The target is the CID domain of human Regulation of nuclear pre-mRNA domain-containing protein 1A. Its site is mostly helical, with a polar edge, a hydrophobic patch and a flank rich in charged side chains. The binder is a 126-residue nanobody, numbered sequentially rather than by an antibody scheme.

Target sequence: SAFSEAALEKKLSELSNSQQSVQTLSLWLIHHRKHSRPIVTVWERELRKAKPNRKLTFLYLANDVIQNSKRKGPEFTKDFAPVIVEAFKHVSSETDESCKKHLGRVLSIWEERSVYENDVLEQLKQALYGDK

Starting nanobody: QVQLVESGGGLVQAGGSLRLSCAASGLISSIQSTAWFRRAPGKEREFVAAIQWESGKTYYADSVKGRFTISRDHAKNTVSLQMNSLRPEDTAVYYCAATDFPFSEILTRVKDYDYWGQGTRVTVSA

The two are predicted to dock like this:
Amino acid sequence: SAFSEAALEKKLSELSNSQQSVQTLSLWLIHHRKHSRPIVTVWERELRKAKPNRKLTFLYLANDVIQNSKRKGPEFTKDFAPVIVEAFKHVSSETDESCKKHLGRVLSIWEERSVYENDVLEQLKQALYGDK
Amino acid sequence: QVQLVESGGGLVQAGGSLRLSCAASGLISSIQSTAWFRRAPGKEREFVAAIQWESGKTYYADSVKGRFTISRDHAKNTVSLQMNSLRPEDTAVYYCAATDFPFSEILTRVKDYDYWGQGTRVTVSA
Repeated sequence: SAFSEAALEKKLSELSNSQQSVQTLSLWLIHHRKHSRPIVTVWERELRKAKPNRKLTFLYLANDVIQNSKRKGPEFTKDFAPVIVEAFKHVSSETDESCKKHLGRVLSIWEERSVYENDVLEQLKQALYGDK
Repeated sequence: QVQLVESGGGLVQAGGSLRLSCAASGLISSIQSTAWFRRAPGKEREFVAAIQWESGKTYYADSVKGRFTISRDHAKNTVSLQMNSLRPEDTAVYYCAATDFPFSEILTRVKDYDYWGQGTRVTVSA
């Protein structure tokens, strides 16, 4: 289907924490990867509006898109990079140990698979674990 | 919280078959994937197979592909591992594990799984 910011906002509002929900939206986003900048912009805006119990799911979506888009091109890895550290910090501030555990798992996978360069990975570790 | 209990382990001759079962209880609606790991004496736990609850997608370690089948029974809230063409190197304690992490790719590391059973012993004699 055609990309629009309104379509993405609707799809984000319907996103659930199931593997199938995350994967379905991820595939649609990767299909529209030429729009990665507005996609990341809408994603970040809607993440901040989302109820706390949905914010972690937004990071699951970002994880899926970033990793599964790499074989198609660098657009999402590149366009998420400037916002992803602050997004981790934002979601981590919603503050229970379960959230930190799940974000730590995402970061561990990214480190193992070299999803980002070491400087971004260190910033992510600081956002999640720093000053503690 | 999720509790996992394995059953079906035992002694079997090489070439034989065995079916392991993993019963889940507690907050089972949160489970996204279930996997089997195994630990041979003196070794680390290694990934065997996984199944995604909603999609039914399955994943297998290369060493068991074609011989082992993982399946899920929605009515009984169980995951099973059918092990055929067993070899002495399949001897291990087999663990059921589950995660509430919704990731579309295979999760094959021990630290990726939140809930663990006690294990069931499988011995394959030559």

All structures and outcomes here are computed, not measured, and real binding may differ. Each step edits the working design, the best one found so far.

Step 1 makes p.Pro102Leu in CDR3, where the proline rests against target Asn17, Gln19 and Tyr60. Carrying this edit, the binder is predicted to attach more firmly, and the edit is kept. Leucine retains those partners and adds target Ser18 and Val22, probably because its longer hydrophobic side chain fills space that the compact ring cannot.

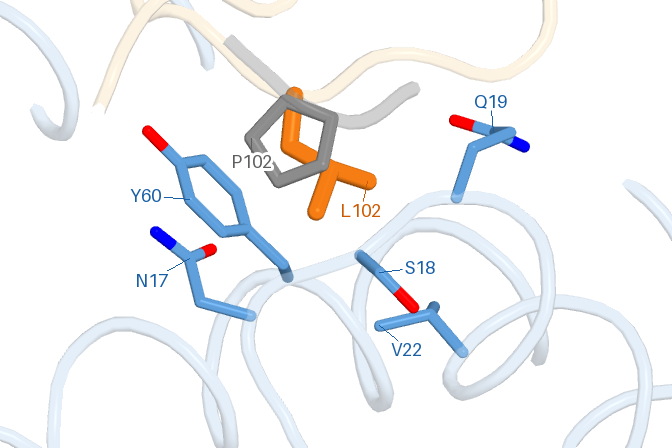
The edit p.Pro102Leu, with the old side chain gray, the new one orange, and target Asn17, Ser18, Gln19, Val22 and Tyr60 blue. The close-ups each come from a single predicted structure, whose polar contacts are dashed; a bond that most other predictions lack is treated as absent in the text.

Step 2 tries p.Asp100Gln/p.Lys111Asp in CDR3. The aspartate hydrogen-bonds to target His102, and the lysine forms a salt bridge with target Glu112. What the pair produces is weaker predicted binding, so it is dropped. Binder Gln100 only grazes the target, while binder Asp111 makes a backbone hydrogen bond to target Lys101. Losing the original polar pairings may be the cost, though neither edit is tested alone.

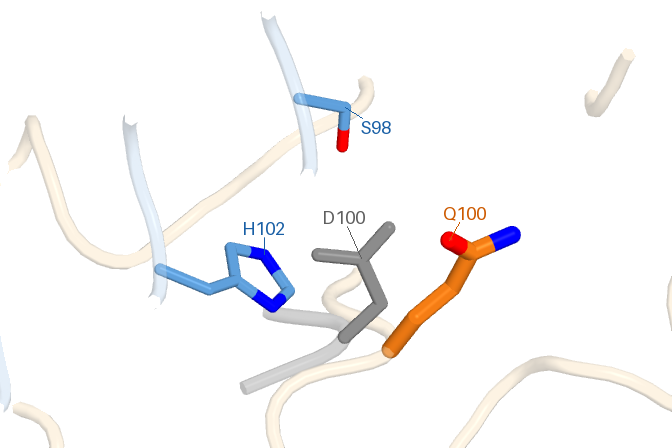
The edit p.Asp100Gln beside target Ser98 and His102.

Step 3 applies p.Phe103Leu/p.Glu105Gly in CDR3, where phenylalanine touches target Ile109 and glutamate pairs with target Arg113. This variant is expected to bind far more loosely than the working design and is discarded. Leucine still reaches Ile109, but glycine cannot form the salt bridge and may also make the loop too flexible.

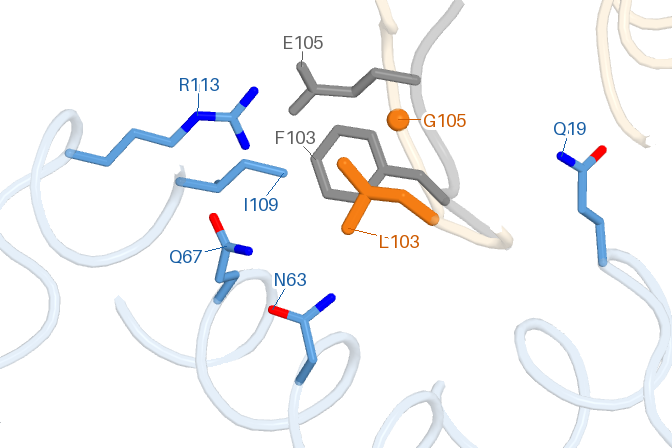
The edits p.Phe103Leu/p.Glu105Gly among target Gln19, Asn63, Gln67, Ile109 and Arg113.

For step 4, consider p.Gln32His/p.Ser104Thr. The CDR1 glutamine hydrogen-bonds to the backbone of target Asn17, and the CDR3 serine skims target Gln19, Asp64 and Asn68. Predicted affinity is raised, and both edits carry forward. Histidine hydrogen-bonds to Asn17 and lies against it and Gln19, while threonine hydrogen-bonds to Asp64. The ring's broader surface and a hydroxyl steadied by threonine's branching could each contribute.

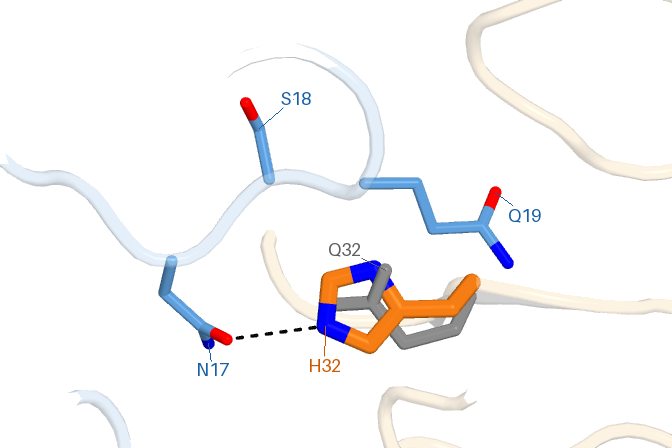
The edit p.Gln32His with target Asn17, Ser18 and Gln19.

Step 5 makes p.Glu54Asp/p.Phe101Tyr. The CDR2 glutamate hydrogen-bonds to target Ser18 and the backbone of Gln19 and Gln20. The CDR3 phenylalanine contacts target Tyr60, His102, Arg105, Val106 and Ile109. With these edits, the binder is expected to hold more firmly, and both stay.

Aspartate preserves the hydrogen bonds with a shorter, less mobile chain, well suited to the start of a helix. Tyrosine lies against target Lys101, His102 and Arg105. Nearby, binder Asp100 gains a salt bridge to target Lys101, and the backbone of binder Leu102 bonds to target Tyr60. The benefit may come from either edit or from the loop resettling.

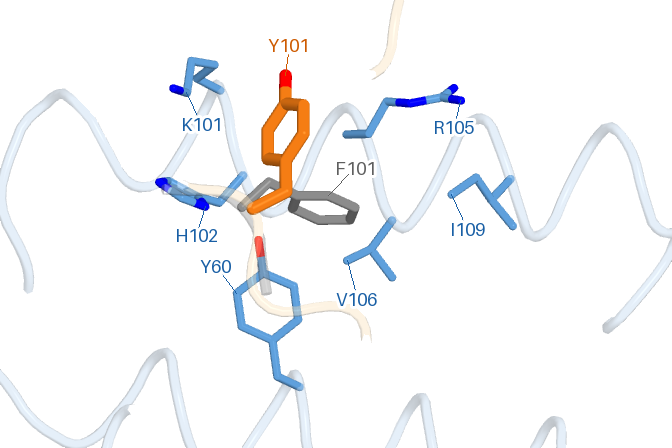
The edit p.Phe101Tyr with target Tyr60, Lys101, His102, Arg105, Val106 and Ile109.

Step 6 tries p.Gln52Trp/p.Glu105Asp. The CDR2 glutamine touches target Gln19, and the glutamate pairs with target Arg113. The result is essentially unaltered predicted binding, so the working design stands. Tryptophan extends to target Gln23 and aspartate keeps the salt bridge, which suggests that a shorter acid can serve here.

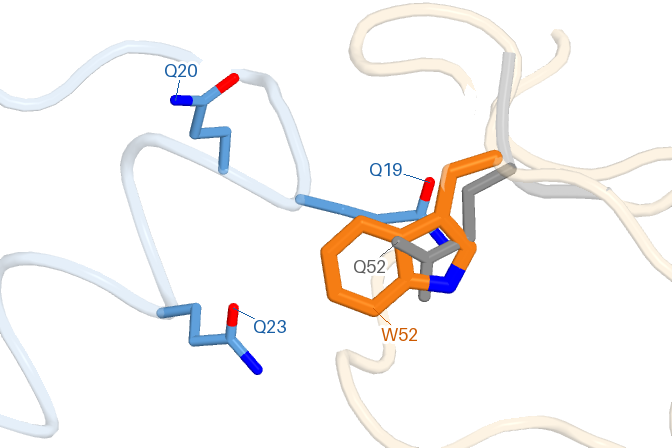
The edit p.Gln52Trp near target Gln19, Gln20 and Gln23.

Step 7 applies p.Gln52Asn/p.Glu105Asp, replacing the same partners of target Gln19 and Arg113. The modelled binding is looser, and the pair is set aside. Both contacts survive, so they offer no clear explanation. Since the aspartate is tolerated in step 6, suspicion falls on the short asparagine.

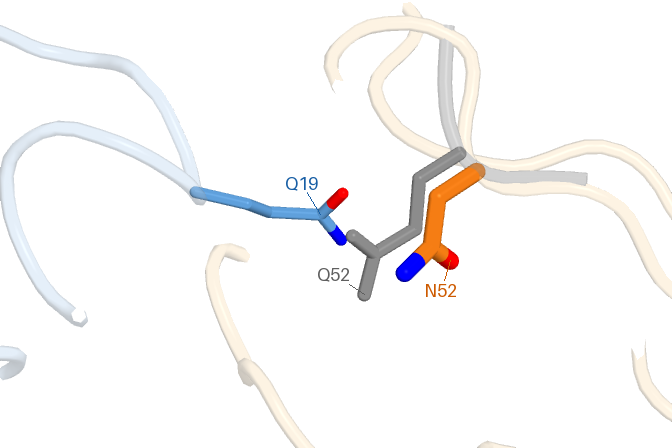
The edit p.Gln52Asn beside target Gln19.

For step 8, consider p.Gln52Trp alone, again replacing the glutamine that meets target Gln19. Computed affinity is neither appreciably raised nor lowered, and the edit is not adopted. Tryptophan touches the same residue, while binder Ser33 loses its hydrogen bond to it. Extra bulk alone seems to bring no net benefit.

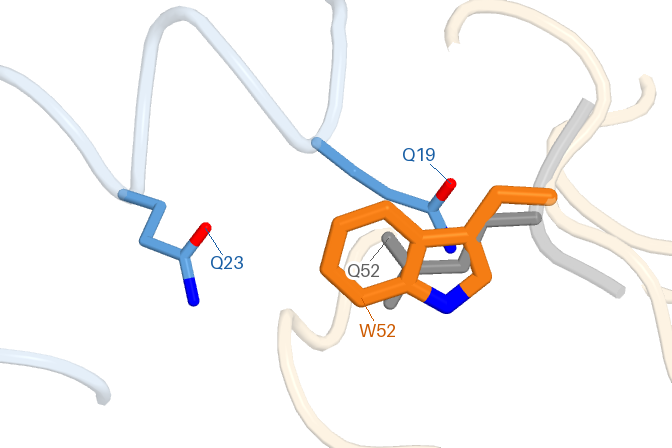
The edit p.Gln52Trp with target Gln19 and Gln23.

Step 9 makes p.Leu102Val/p.Lys111Gln. The leucine nestles among target Asn17, Ser18, Gln19, Val22 and Tyr60. The lysine pairs with target Glu112 but sits near the like charge of target Arg105. Carrying both edits, the binder is predicted to attach far less firmly, and they are dropped. No reliable bound arrangement emerges. Valine may be too short for the leucine's niche, and glutamine cannot supply the salt bridge.

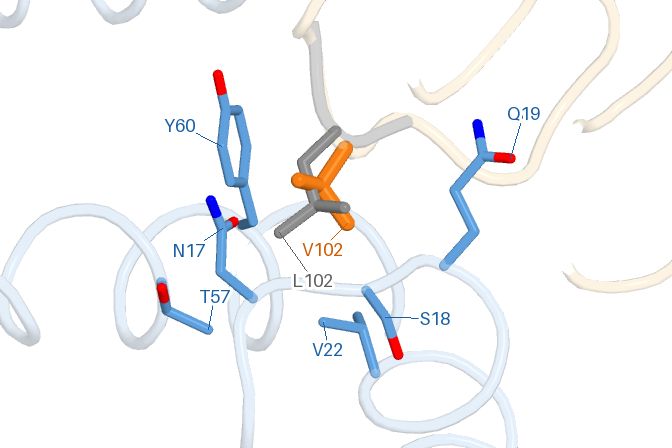
The edit p.Leu102Val with target Asn17, Ser18, Gln19, Val22, Thr57 and Tyr60.

Step 10 tries p.Tyr101Phe/p.Phe103Leu. The tyrosine lies along target Lys101, His102 and Arg105, while binder Phe103 now covers target Tyr60, Arg105, Val106 and Ile109. What this produces is weaker modelled binding, and neither edit stays. Binder Phe101 moves onto the hydrophobic patch, where the leucine packs only against Ile109. The salt bridge and backbone bond gained in step 5 disappear, so one ring apparently cannot simply take over from the other.

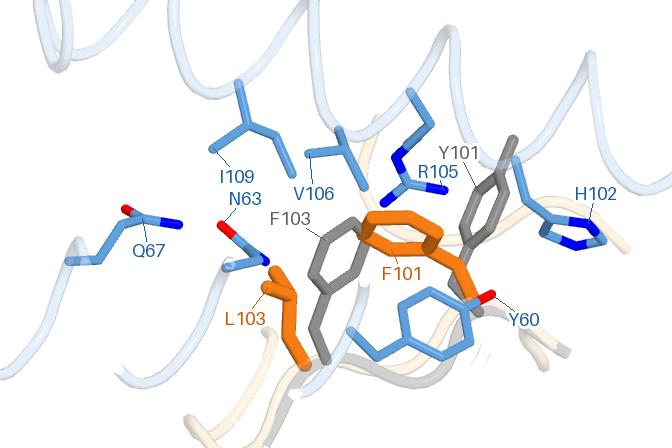
The edits p.Tyr101Phe/p.Phe103Leu with target Tyr60, His102, Arg105, Val106 and Ile109.

Step 11 applies p.Phe103Leu/p.Thr104Pro. The phenylalanine covers the hydrophobic patch, and the threonine touches target Val22 and Gln23 while hydrogen-bonding to Asp64. Binding is expected to be far looser, so the variant is rejected. The binder cannot be placed with confidence. Proline removes the hydroxyl and constrains the backbone, which may compound the loss of the aromatic ring.

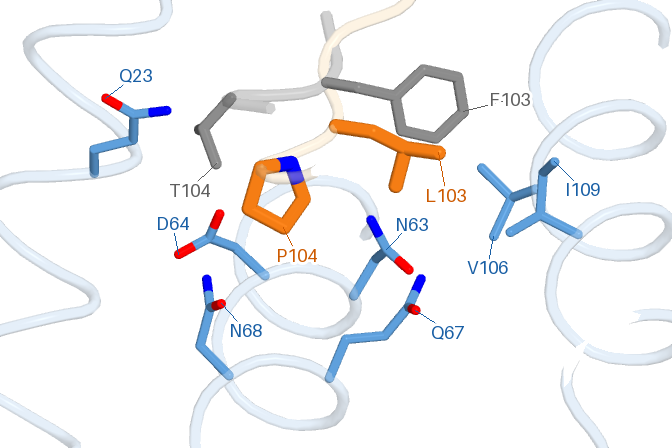
The edits p.Phe103Leu/p.Thr104Pro with target Gln23, Asn63, Asp64, Val106 and Ile109.

For step 12, consider p.Asp100Leu/p.Leu102Trp. The aspartate pairs with target Lys101 and touches His102, and the leucine sits between the polar edge and target Tyr60. Predicted affinity is greatly lowered, and the working design is unchanged. The complex is too uncertain to read contacts from. Plausibly tryptophan overfills the niche, while the other edit removes a useful charge.

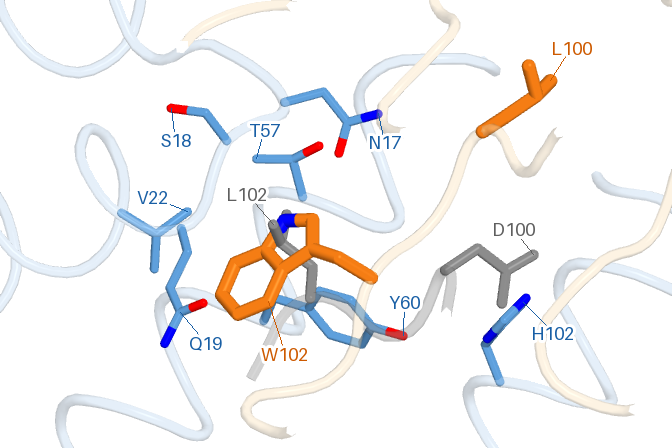
The edits p.Asp100Leu/p.Leu102Trp with target Asn17, Gln19, Val22, Tyr60 and His102.

Step 13 makes p.His32Thr/p.Phe103Ile. The histidine leans on target Asn17 and Gln19, and the phenylalanine on target Tyr60, Arg105, Val106 and Ile109. So edited, the binder is predicted to hold much less firmly, and the pair is discarded. Threonine merely brushes Gln19, and isoleucine packs only against Tyr60. Small branched side chains probably cannot cover the surfaces that the rings do.

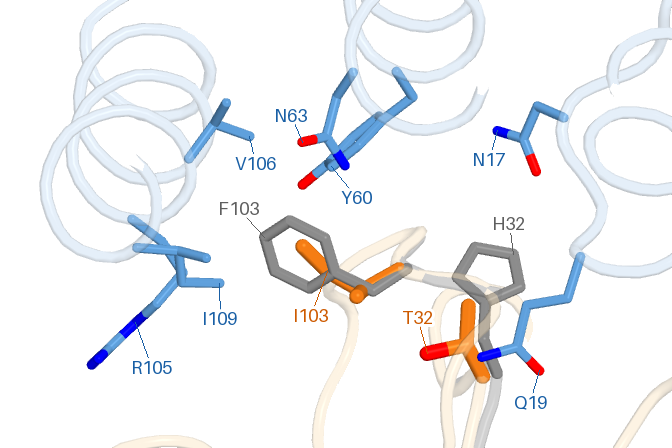
The edits p.His32Thr/p.Phe103Ile with target Asn17, Gln19, Tyr60, Arg105, Val106 and Ile109.

Step 14 tries p.Tyr101Phe/p.Leu102Pro, restoring the starting residues. The tyrosine meets target Lys101, His102 and Arg105, and the leucine fills its niche while its backbone bonds to target Tyr60. The reversion produces far weaker computed binding and is not kept. No dependable placement is found. Proline has less reach and no backbone NH, a likely cost that agrees with step 1, although losing the tyrosine may matter too.

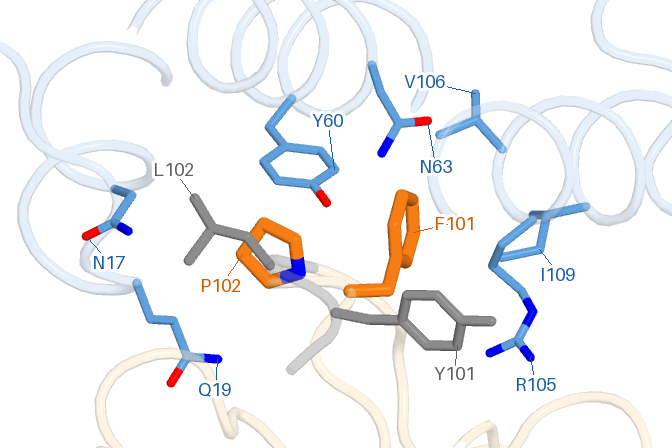
The edits p.Tyr101Phe/p.Leu102Pro with target Asn17, Gln19, Tyr60, Arg105 and Ile109.

Step 15 applies p.Tyr101Phe/p.Glu105Tyr, changing the ring beside target Lys101, His102 and Arg105 and the acid paired with target Arg113. The variant is modelled as far looser than the working design and is dropped. Phenylalanine keeps the ring's partners, while the new tyrosine hydrogen-bonds to target Asn63 and Gln67 and rests against Arg113. These contacts may be poor compensation for the salt bridge, though the edits cannot be separated.

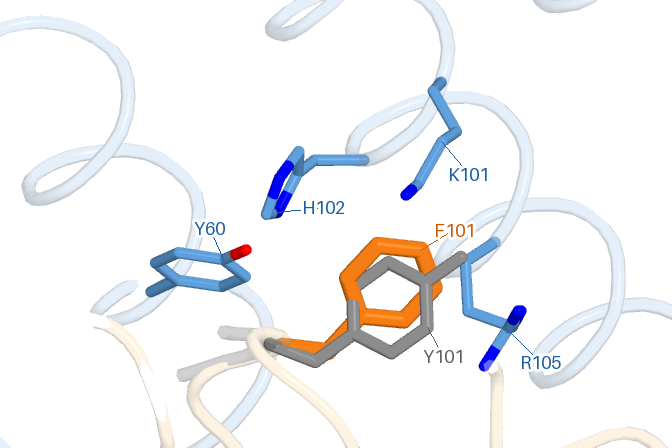
The edit p.Tyr101Phe with target Tyr60, Lys101, His102 and Arg105.

For step 16, consider p.Gln52Trp/p.Ile106Glu. The glutamine touches target Gln19, while the CDR3 isoleucine has no lasting contact with the target. Predicted affinity is raised, and both edits enter the working design.

Tryptophan spreads across target Gln19, Gln20 and Gln23, and binder Ser55 now meets Gln20. Because tryptophan alone makes little difference in step 8, the glutamate seems to matter, by itself or in combination. It finds no steady partner, so the contacts leave its role unexplained. Longer-range attraction to the target's basic residues is one possibility.

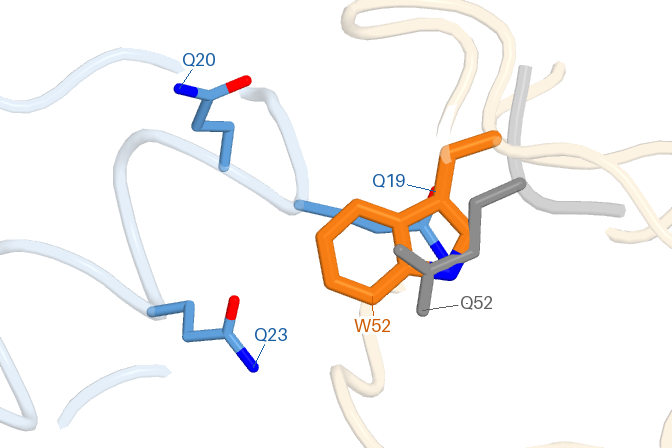
The edit p.Gln52Trp beside target Gln19, Gln20 and Gln23.

Step 17 makes p.Trp52Thr/p.Ser55Leu in CDR2, where tryptophan spans target Gln19, Gln20 and Gln23 and serine touches Gln20. Carrying this pair, the binder is expected to attach far less firmly, and neither edit is retained. Threonine reaches only Gln19, and leucine takes over the tryptophan's partners, but binder Asp100 loses its hold on target Lys101 and His102. The binder may shift at the expense of the other side of the site.

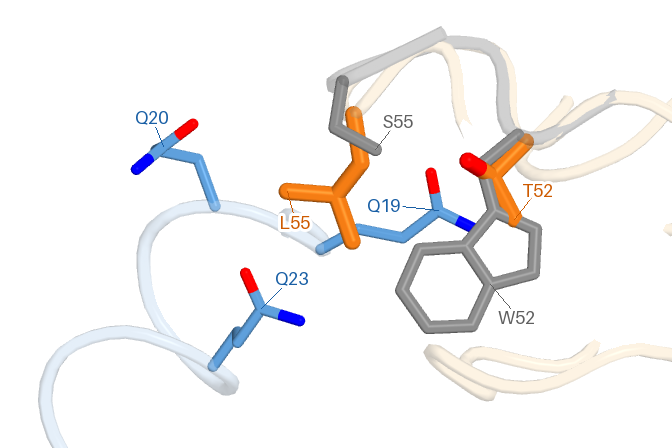
The edits p.Trp52Thr/p.Ser55Leu with target Gln19, Gln20 and Gln23, the old binder overlaid on the new pose.

Step 18 tries p.Trp52Asn, replacing the ring that lies across those same target glutamines. What it produces is weaker predicted binding, so tryptophan stays. Asparagine hydrogen-bonds to target Gln19, but the broad packing goes, as does that of binder Asp54 and Ser55. As in step 7, asparagine appears too short for this position.

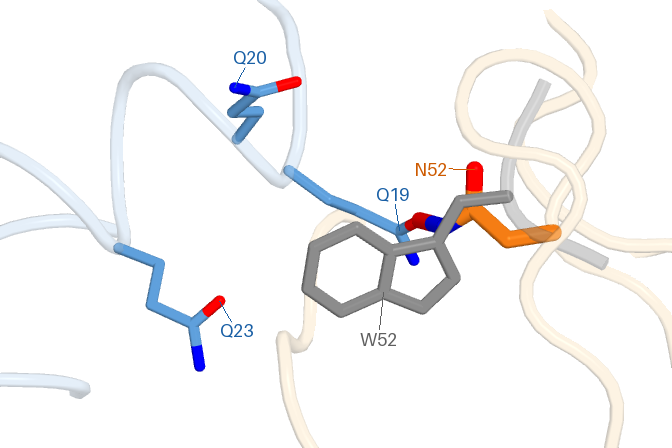
The edit p.Trp52Asn with target Gln19, Gln20 and Gln23.

The best design overall carries p.Gln32His/p.Gln52Trp/p.Glu54Asp/p.Phe101Tyr/p.Pro102Leu/p.Ser104Thr/p.Ile106Glu and is predicted to bind far better than the start.

Final nanobody: QVQLVESGGGLVQAGGSLRLSCAASGLISSIHSTAWFRRAPGKEREFVAAIWWDSGKTYYADSVKGRFTISRDHAKNTVSLQMNSLRPEDTAVYYCAATDYLFTEELTRVKDYDYWGQGTRVTVSA

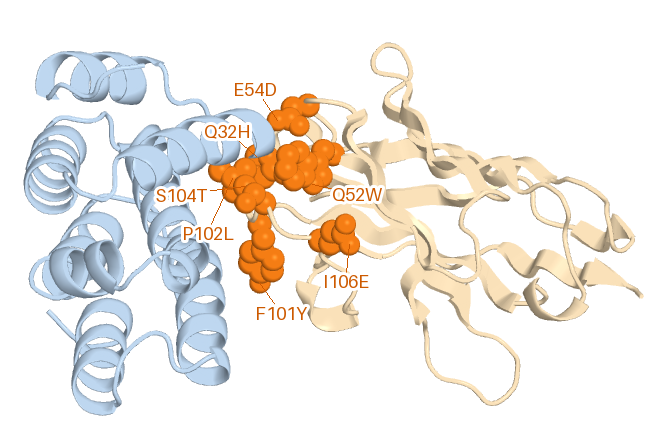
The whole final complex, with the target pale blue, the binder pale orange and side chains that differ from the start as orange spheres.

Against this target, the predictions favor an interface centered on CDR3. Binder Leu102, lying between target Gln19, Val22 and Tyr60, is the only gain shown by a single edit. Beside it, they favor binder Phe103 over the hydrophobic patch, Tyr101 along the charged flank, and Thr104 offering a hydroxyl to target Asp64. Acids suit the flank's basic residues: binder Asp100 and Asp114 pair with target Lys101, binder Asp112 with target Arg105, and glutamate or aspartate at binder position 105 with target Arg113. At the polar edge, the favored binder residues are His32, Asp54 and Trp52, the last showing a gain over glutamine only alongside binder Glu106.

The predictions disfavor proline at binder position 102 and asparagine at 52. With less certainty, because those edits come in pairs, they also argue against valine or tryptophan at 102, aliphatic replacements at 103, proline at 104, a return to phenylalanine at 101, threonine at 52 with leucine at 55, and giving up the existing charges at 100, 105 or 111.